User: The target is the Co2+/Mg2+ efflux protein ApaG from Marinimicrobia bacterium.
Target sequence: MKNNVIITVKSKYLADKSLPQKSYFLFSYKVNILNKRADSVRLISRYWNIIDGDGNNEDIYGPGVVGQQPWIKKNERFEYTSYCPLKTPIGKMGGAFQMTKDEIEFFDVPILHFELAANQELN
Starting nanobody, numbered sequentially along the chain: EVQLVESGGGLVEAGGSLRLSCVASGLTFSSYDMAWFRQVPGQEREFVSHIFWDGTTKYYADSVKGRFTISRDNAKNAMYLQMNELKPDDTAVYYCAAVPLGPFALDLPSSYDFWGQGTQVTVSS

Predicted structure:
């Protein structure tokens, strides 16, 4: 990965907002984007691939994130939170952000799949 | 029956201010994320702002950031949009929207379950 844009994601199972008896498992995910390049970059679009515990896939594309296409300066961070519902207590998310330094040439910054896992109660 | 009713729209001169309200009934308001969208005839609905169920996290479209402020009062089942420094480009029908849990794509209309009928905002120069 030679882009020097570091993406970390922290996920959390939201037990209080989940309904396991109805196959509804809600997670939050907080994305932190750190620009370690010498120049500024702008986030243009997002792609997410979501895989549940049964192997079902969902692909989501959209402009920006949370209604924004931020410019991120050298050594600056951009952070946001959103949600991911799953039909299973385990799954994973991954994808890419499309970015640019000059609005002429565009590049993808990959986001390696990370696990979404609920704490299951044993009966 | 869930109902969302917007109010507070009207005619205002450029540079002016308006405050929109959305009053909800038929739902447990404090369990819902809320949003404002707007639409000009012949165009798709445009994301304006989103507020989490507990009021602590707020997002704004770039076009309104710094001029608009979203808020909610869970005791009154109401959400508000304070619109300052209004521009002719802000002219639209404004809709409130609700989803019982956070939408995966909070800036896309398809992520929301309930919608109001809209209130017209017209900004003259």
């Amino acid at each position: 990965m030679k882009n020097n844009v570091i993406i970390t994601v922290k996920s959390k199972y939201l037990a209080d907002k989940s309904l396991p008896q109805k196959s509804y498992f809600l997670f939050s995910y907080k994305v932190n984007i750190l620009n370690k390049r010498a120049d500024s970059v702008r986030l243009i679009s997002r792609y997410w691939n979501i895989i549940d515990g049964d192997g079902n896939n969902e692909d989501i594309y959209g402009p920006g994130v949370v209604g924004q296409q931020p410019w991120i300066k050298k050594n600056e961070r951009f952070e946001y939170t959103s949600y991911c519902p799953l039909k299973t207590p385990i799954g994973k998310m991954g994808g890419a952000f499309q970015m640019t330094k000059d609005e002429i040439e565009f590049f993808d910054v990959p986001i390696l799949h990370f696990e979404l896992a609920a704490n299951q109660e044993l009966n | 029956e869930v109902q969302l009713v917007e109010s507070g729209g009207g005619l205002v001169e450029a540079g002016g201010s308006l405050r929109l309200s959305c009053v909800a009934s038929g739902l447990t308001f404090s369990s819902y994320d809320m949003a404002w969208f707007r639409q000009v005839p012949g165009q798709e609905r445009e994301f304006v702002s989103h507020i989490f169920w507990d009021g602590t996290t707020k997002y704004y479209a770039d076009s309104v950031k710094g001029r608009f402020t979203i808020s909610r009062d869970n005791a009154k089942n109401a959400m508000y949009l304070q619109m300052n420094e209004l521009k002719p480009d802000d002219t639209a029908v404004y809709y409130c929207a609700a989803v019982p849990l956070g939408p995966f794509a909070l800036d896309l209309p398809s992520s929301y379950d309930f919608w109001g009928q809209g209130t017209q905002v017209t900004v003259s120069s």
Structures and outcomes here are all computed: they are what a structure prediction model expects, and real binding may differ.

Characterise the effect of Y59W with D107W on binding to the target. In the starting model, the binder's Tyr59, in CDR2, packs against target Val66 and Tyr80 and its side chain hydrogen-bonds to the backbone of Thr81. Asp107, in CDR3, forms a salt bridge with target Arg46, packs against Val66 and Gly67, and hydrogen-bonds to the backbone of Gly67.

Reply: Binding is predicted to suffer badly. The model finds no placement it trusts for this variant, so no new contacts can be read. One likely factor is that Trp107 has no negative charge to offer Arg46, but the two substitutions came together and the blame can't be divided. The starting design stays the incumbent.

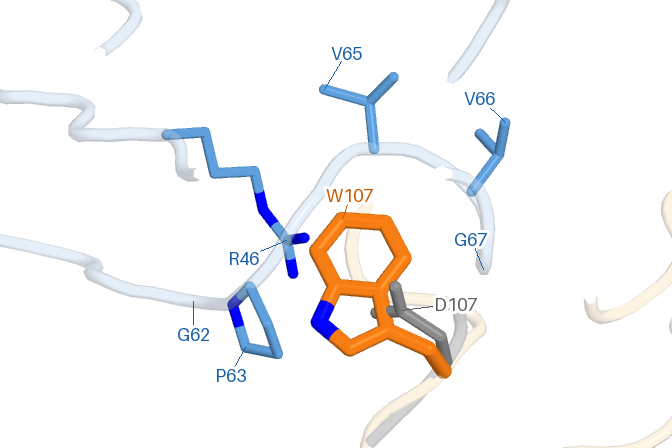
D107W, with the variant laid onto the earlier design's pose: old side chain gray, new one orange, and target residues, including Arg46, Val66 and Gly67, blue. The close-ups each come from a single predicted structure, whose polar contacts are dashed; the discussion ignores those that don't recur across predictions.

User: If it isn't too much trouble, could you let me know whether L101F is likely to hurt the interaction with the target? Leu101 is in CDR3 and packs against target Lys17 and Tyr24.

Reply: No, the prediction is that it helps, by a clear margin. Phe101 keeps both neighbours, adds packing against target Leu19, and gains a hydrogen bond from its own backbone to Tyr24. The probable reason is size: a larger, aromatic side chain covers more of this greasy patch. L101F is carried forward into the new incumbent.

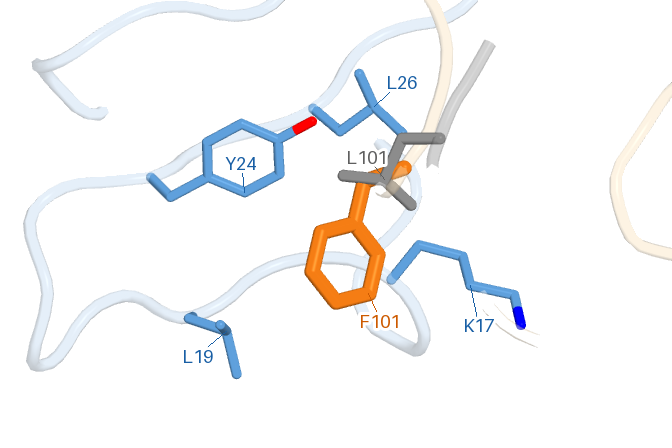
L101F beside target residues Lys17, Leu19, Tyr24 and Leu26.

User: I'd welcome your opinion on whether P103F pushes the affinity of the binder up or down. Pro103, also in CDR3, packs against target Tyr83.

Reply: Down, according to the prediction. Phe103 is bigger, yet it only grazes Tyr83. Nearby, the binder's Phe104 picks up Tyr83 but lets go of Pro85, Leu106 no longer packs against Val66, and the backbone hydrogen bond from Tyr60 to Gln68 disappears. The extra bulk may be disturbing its neighbours more than it helps. Pro103 stays in the incumbent.

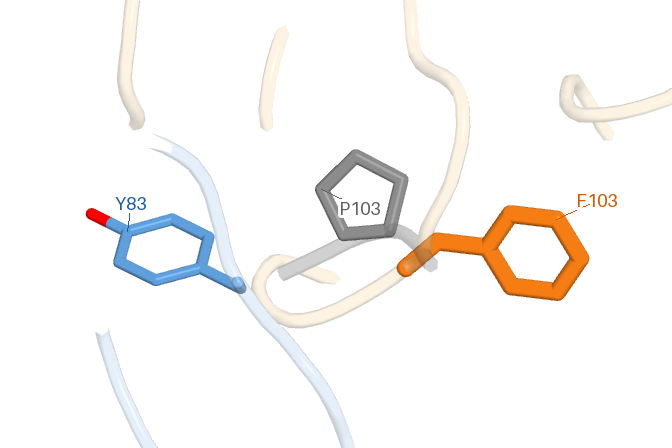
P103F beside target Tyr83.

User: If we introduced F52W, W53E, F101Y and A105W together, should we expect the binder to improve? In CDR2, Phe52 packs against target Tyr83, and Trp53 against Lys17 and Tyr83. In CDR3, Phe101 has the contacts you just described, and Ala105 lightly touches Arg46 and Ile60.

Reply: No, expect a steep decline. The predicted complex is too uncertain to give any new contacts. W53E swaps a large aromatic for a charged side chain where the old one packed, which could plausibly cost binding, but nothing here separates the four substitutions. The incumbent is unchanged.

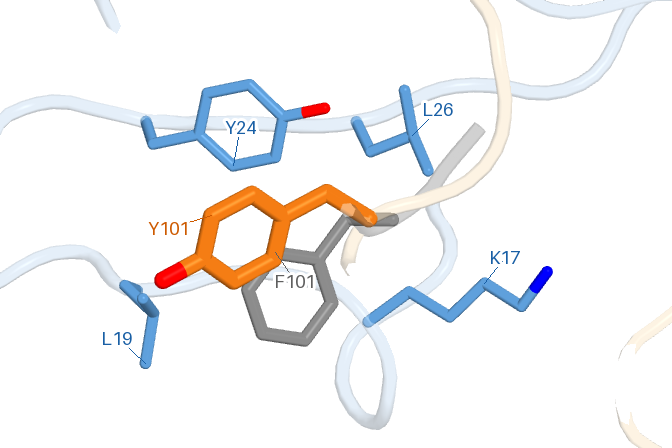
F101Y beside target residues Lys17, Leu19, Tyr24 and Leu26.

User: Characterise the effect of Y59F, F104V and D107E on binding to the target. Tyr59 and Asp107 hold much the same contacts as at the start, with Asp107 now also hydrogen-bonding to the backbone of Val66. Phe104, in CDR3, packs against target Ile50, Glu58, Ile60, Cys84 and Pro85.

Reply: Binding is predicted to suffer severely, again without a dependable pose. Glu107 keeps the negative charge but is longer than Asp, so it may not fit the same spot. Y59F also removes a hydroxyl and F104V removes bulk, so the cause remains open. None of the three is kept.

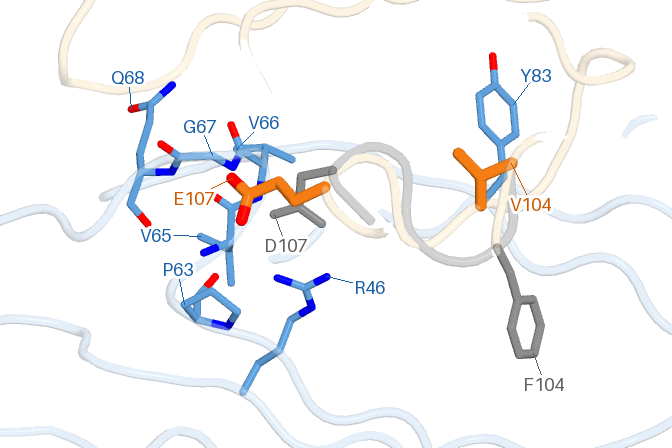
F104V and D107E, with the variant laid onto the earlier design's pose, near target Arg46, Val66, Gly67 and Tyr83.

User: If it isn't too much trouble, could you let me know whether K58T, V99A, F101L and P103A are likely to hurt the interaction with the target? Lys58, in CDR2, and Val99, in CDR3, have no steady target contact. Phe101 packs against Lys17, Leu19 and Tyr24, and Pro103 against Tyr83.

Reply: No, the predicted interaction stays about the same. Thr58 and Ala99 still make no steady contact. Leu101 keeps Lys17 and Tyr24 and trades Leu19 for Leu26, while Ala103 only brushes Ser82 and Tyr83. Any loss from the smaller side chains may be offset elsewhere, though the contacts don't show where. The incumbent stands, with Phe101 and Pro103.

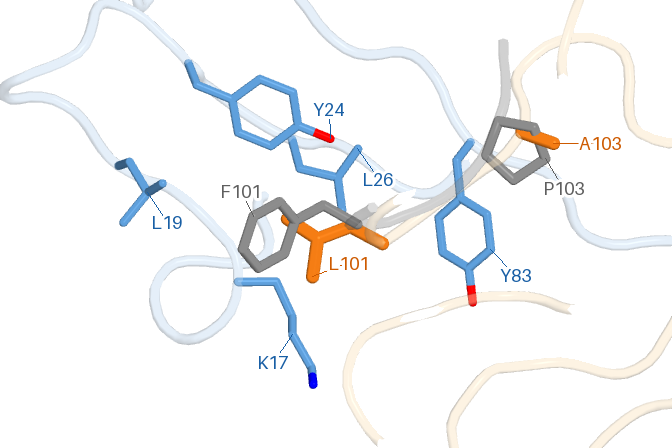
F101L and P103A near target residues Lys17, Leu19, Tyr24, Leu26 and Tyr83.

User: I'd welcome your opinion on whether K58T with P103F pushes the affinity of the binder up or down. Lys58 has no steady contact, and Pro103 packs against target Tyr83.

Reply: Down, by prediction. Thr58 is still idle, and Phe103 again makes only slight contact with Tyr83. Phe101 shifts its packing from Tyr24 to Leu26. As P103F alone also lowered the prediction, a poor fit for Phe at this position is the likelier explanation. Neither substitution is kept.

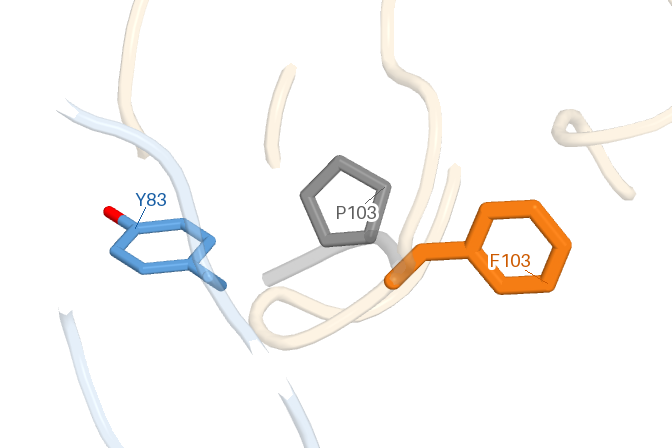
P103F, from the variant that also carries K58T, beside target Tyr83.

User: If we introduced G102D, should we expect the binder to improve? Gly102, in CDR3, sits lightly against target Tyr24, Leu26 and Tyr83.

Reply: No, expect a sharp decline. The model loses confidence in the complex, and this substitution is alone, so the predicted drop belongs to it. Asp brings both a side chain and a negative charge to a place lined by largely hydrophobic residues, which probably suits neither. Gly102 remains.

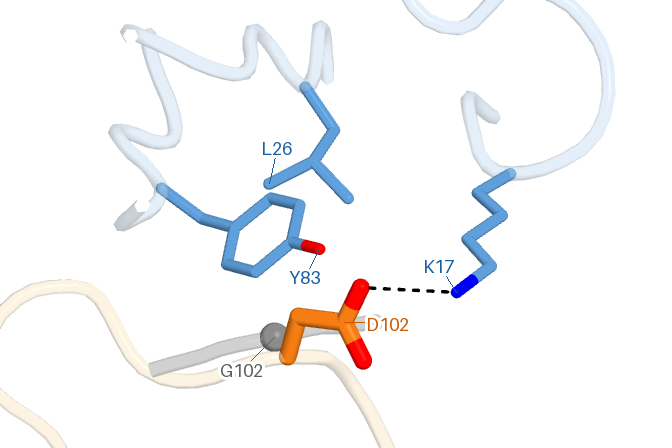
G102D near target residues Lys17, Leu26 and Tyr83.

User: Characterise the effect of Y59A, P103N and F104V on binding to the target. Tyr59 packs against target Val66 and Tyr80 and hydrogen-bonds to the backbone of Thr81. Pro103 packs against Tyr83, and Phe104 against Ile50, Glu58, Ile60, Cys84 and Pro85.

Reply: Binding is predicted to improve clearly. Ala59 has no steady contact, Asn103 just touches Glu58 and Pro85, and Val104 keeps everything but Glu58. The whole pose shifts: Phe47 gains Val66, Phe52 gains Leu26, and Trp53 exchanges Lys17 for Leu19, while backbone hydrogen bonds from Tyr60 to Gln68 and from Asp62 to Gly67 are lost. Perhaps the smaller side chains let the binder resettle, but no single substitution can claim the gain. All three join L101F in the incumbent.

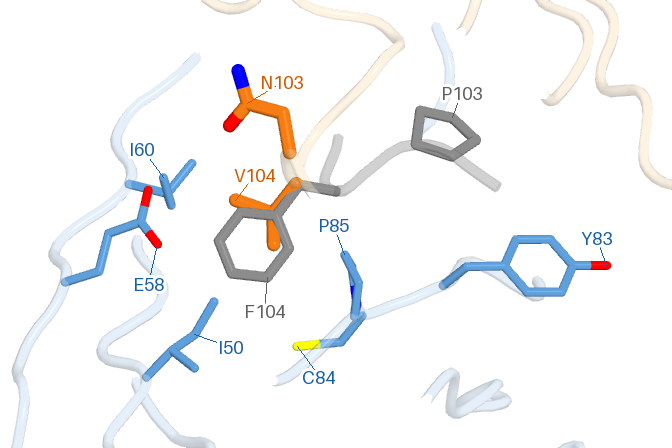
P103N and F104V near target residues Ile50, Glu58, Ile60, Tyr83, Cys84 and Pro85.

User: If it isn't too much trouble, could you let me know whether F52Y, T57S, G102P and N103E are likely to hurt the interaction with the target? Phe52 now packs against Leu26 and Tyr83, and Thr57, in CDR2, against Tyr83. Gly102 lightly touches Tyr24 and Pro85, and Asn103 touches Glu58 and Pro85.

Reply: Yes, the prediction is that they hurt it greatly. Tyr52 loses Leu26, and Ser57 merely skims Tyr83. Pro102 gains packing on Leu26 and a backbone hydrogen bond to Tyr24, and Glu103 lightly meets Tyr83 and Pro85. Elsewhere, Trp53 loses Leu19 and its hydrogen bond to Tyr24 but regains Lys17, and Val104 drops Pro85. With contacts both gained and lost, the list doesn't account for so large a fall. The incumbent is kept.

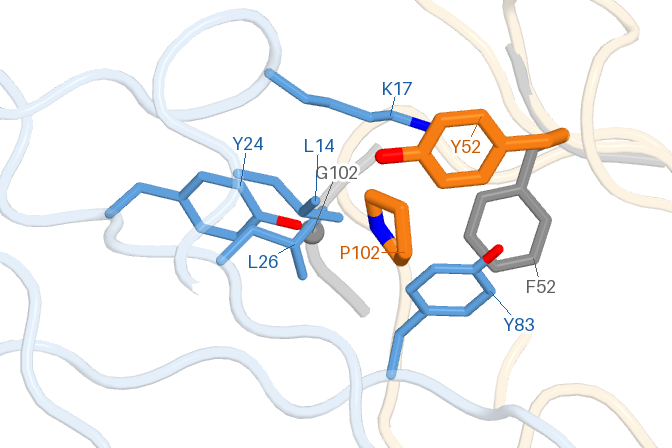
F52Y and G102P, with the old binder laid onto the new pose, near target Tyr24, Leu26 and Tyr83.

User: I'd welcome your opinion on whether A59V with N103F pushes the affinity of the binder up or down. Ala59 has no steady contact, and Asn103 grazes target Glu58 and Pro85.

Reply: Down, and the predicted drop is large. Yet Val59 now packs against Tyr83, Phe103 still touches Pro85, and Asp107 gains a side-chain hydrogen bond to the backbone of Gly67. Nothing in these contacts explains the result. Ala59 and Asn103 stay.

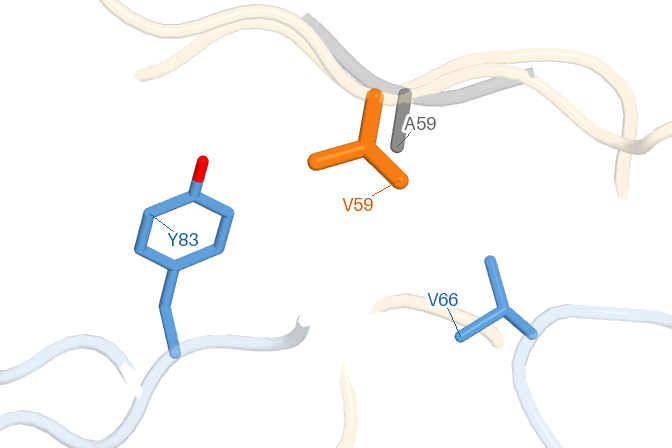
A59V near target residues Val66 and Tyr83.

User: If we introduced F52I, T56I, T57I and F101W, should we expect the binder to improve? Phe52 packs against target Leu26 and Tyr83, and Thr57 against Tyr83. Thr56, in CDR2, hydrogen-bonds to Lys17, and Phe101 packs against Tyr24.

Reply: No, expect a heavy loss, with no reliable pose to inspect. Ile56 cannot make the side-chain hydrogen bond that Thr can, and Ile52 is not aromatic; either might contribute, but the substitutions are not separated. The incumbent holds.

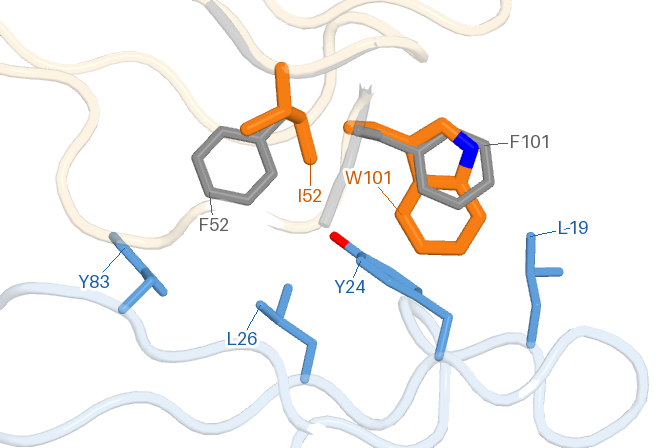
F52I and F101W, with the variant laid onto the earlier design's pose, near target Leu19, Tyr24, Leu26 and Tyr83.

User: Characterise the effect of D107Q on binding to the target. Asp107 forms its salt bridge with target Arg46, packs against Val66 and hydrogen-bonds to that residue's backbone.

Reply: Binding is predicted to suffer drastically, and the pose is no longer trustworthy. Here the substitution stands alone. Gln is polar but uncharged, so it cannot form the salt bridge with Arg46, which is the likely reason. Asp107 stays.

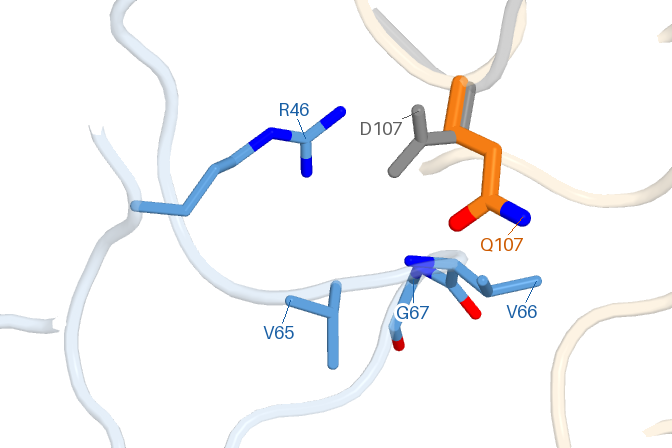
D107Q, with the variant laid onto the earlier design's pose, near target Arg46, Val65, Val66 and Gly67.

User: If it isn't too much trouble, could you let me know whether A59V, V99A, V104F and A105G are likely to hurt the interaction with the target? Ala59 and Val99 have no steady contact. Val104 packs against target Ile50, Ile60, Cys84 and Pro85, and Ala105 brushes Arg46 and Ile60.

Reply: No, they should actually help, with a clear predicted gain. Val59 packs against Tyr83, Ala99 remains without contact, and Gly105 touches only Arg46. Phe104 keeps all of Val104's neighbours and adds Tyr29, Trp48 and Met93. Its larger hydrophobic surface is a plausible source of the gain, though the four came as a set. All are carried forward, which returns position 104 to its original Phe.

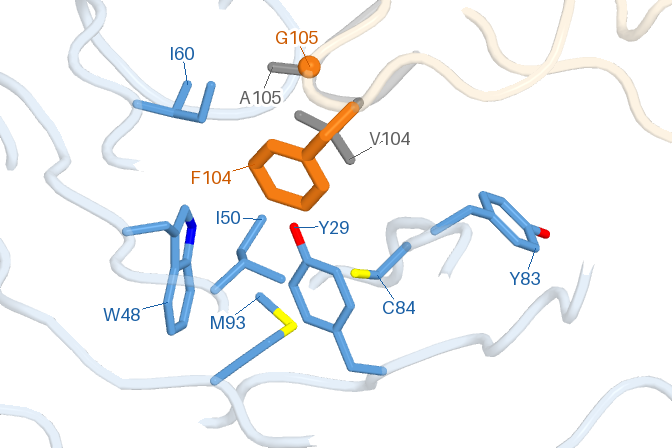
V104F and A105G near target residues Tyr29, Trp48, Ile50, Ile60, Tyr83, Cys84 and Met93.

User: I'd welcome your opinion on whether S31D with N103F pushes the affinity of the binder up or down. Ser31, in CDR1, has no steady contact, and Asn103 lightly touches target Pro85.

Reply: Up, by a clear predicted step. Asp31 comes into light contact with target Lys22, and their opposite charges may attract. Phe103 still just touches Pro85, so its contacts say little about its share. Both substitutions enter the incumbent.

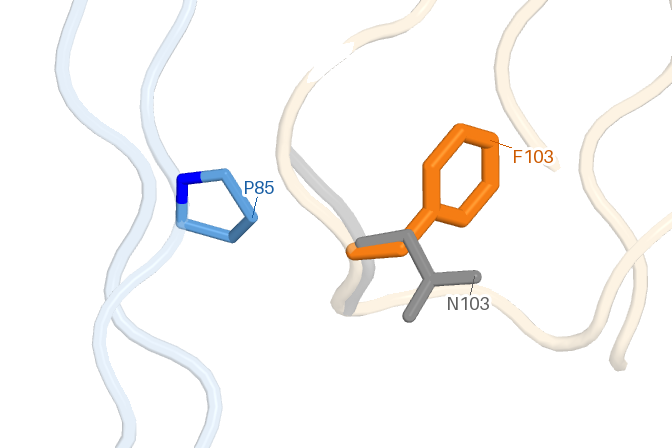
N103F beside target Pro85.

User: If we introduced F101V, should we expect the binder to improve? Phe101 packs against target Tyr24.

Reply: No, expect a decline. Val101 hardly reaches Tyr24, and new packing by Phe47 on Gly67 and Leu108 on Gly62 does not make up for it in the prediction. Val is smaller and not aromatic, which probably weakens this contact. Phe101 is retained.

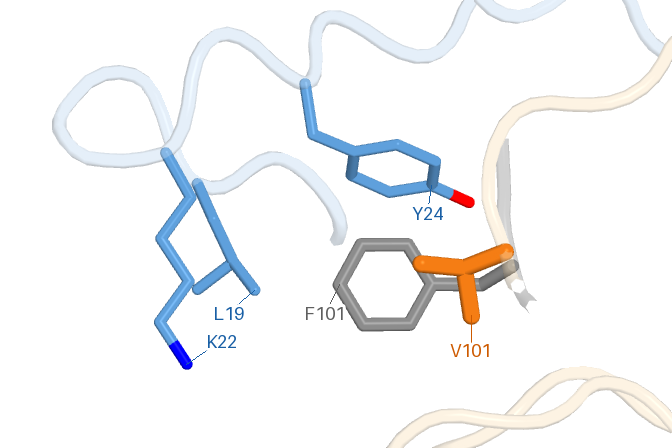
F101V near target residues Leu19, Lys22 and Tyr24.

User: Which design is best overall, and what does this target want from a binder?

Reply: The best is the incumbent from the S31D and N103F variant, predicted to be far better than the start. It differs from the start by S31D, Y59V, V99A, L101F, P103F and A105G.
Final design: EVQLVESGGGLVEAGGSLRLSCVASGLTFSDYDMAWFRQVPGQEREFVSHIFWDGTTKVYADSVKGRFTISRDNAKNAMYLQMNELKPDDTAVYYCAAAPFGFFGLDLPSSYDFWGQGTQVTVSS

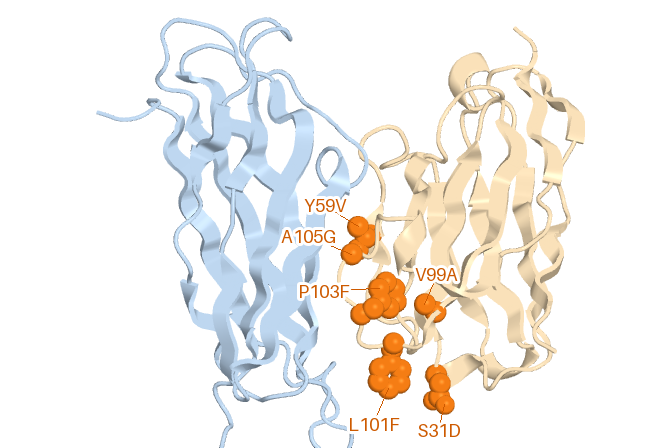
The whole final complex, with the target pale blue, the binder pale orange, and the side chains that differ from the start as orange spheres.

The predictions favor three anchors in CDR3. Position 107 needs Asp, facing Arg46 and Val66: Gln alone was heavily penalised, and Trp and Glu appeared only in variants that fell just as hard. Position 101 favors Phe against Tyr24. It beat Leu at the start and Val at the end, although Leu came out level within a group; Tyr and Trp appeared only in failing groups. Position 104 suits a hydrophobic side chain, and Phe reaches furthest into the patch of Tyr29, Trp48, Ile50, Ile60, Cys84 and Met93. Val also appeared in one improved variant, so that preference is less certain.

Gly102 is best left alone: Asp there was strongly unfavourable, and Pro appeared only in a losing group. In CDR2, keeping Phe52 against Leu26 and Tyr83 is the cautious choice, since Trp, Tyr and Ile were each tried only in losing groups. Position 59 does not need its original Tyr; Ala and Val both appear in improved variants, though Val appears in a poor one too. Phe103 depends on its surroundings, losing in earlier backgrounds and winning alongside S31D in the last.

What to avoid, then, is losing the acid at 107, adding one at 102, or trimming the aromatic at 101.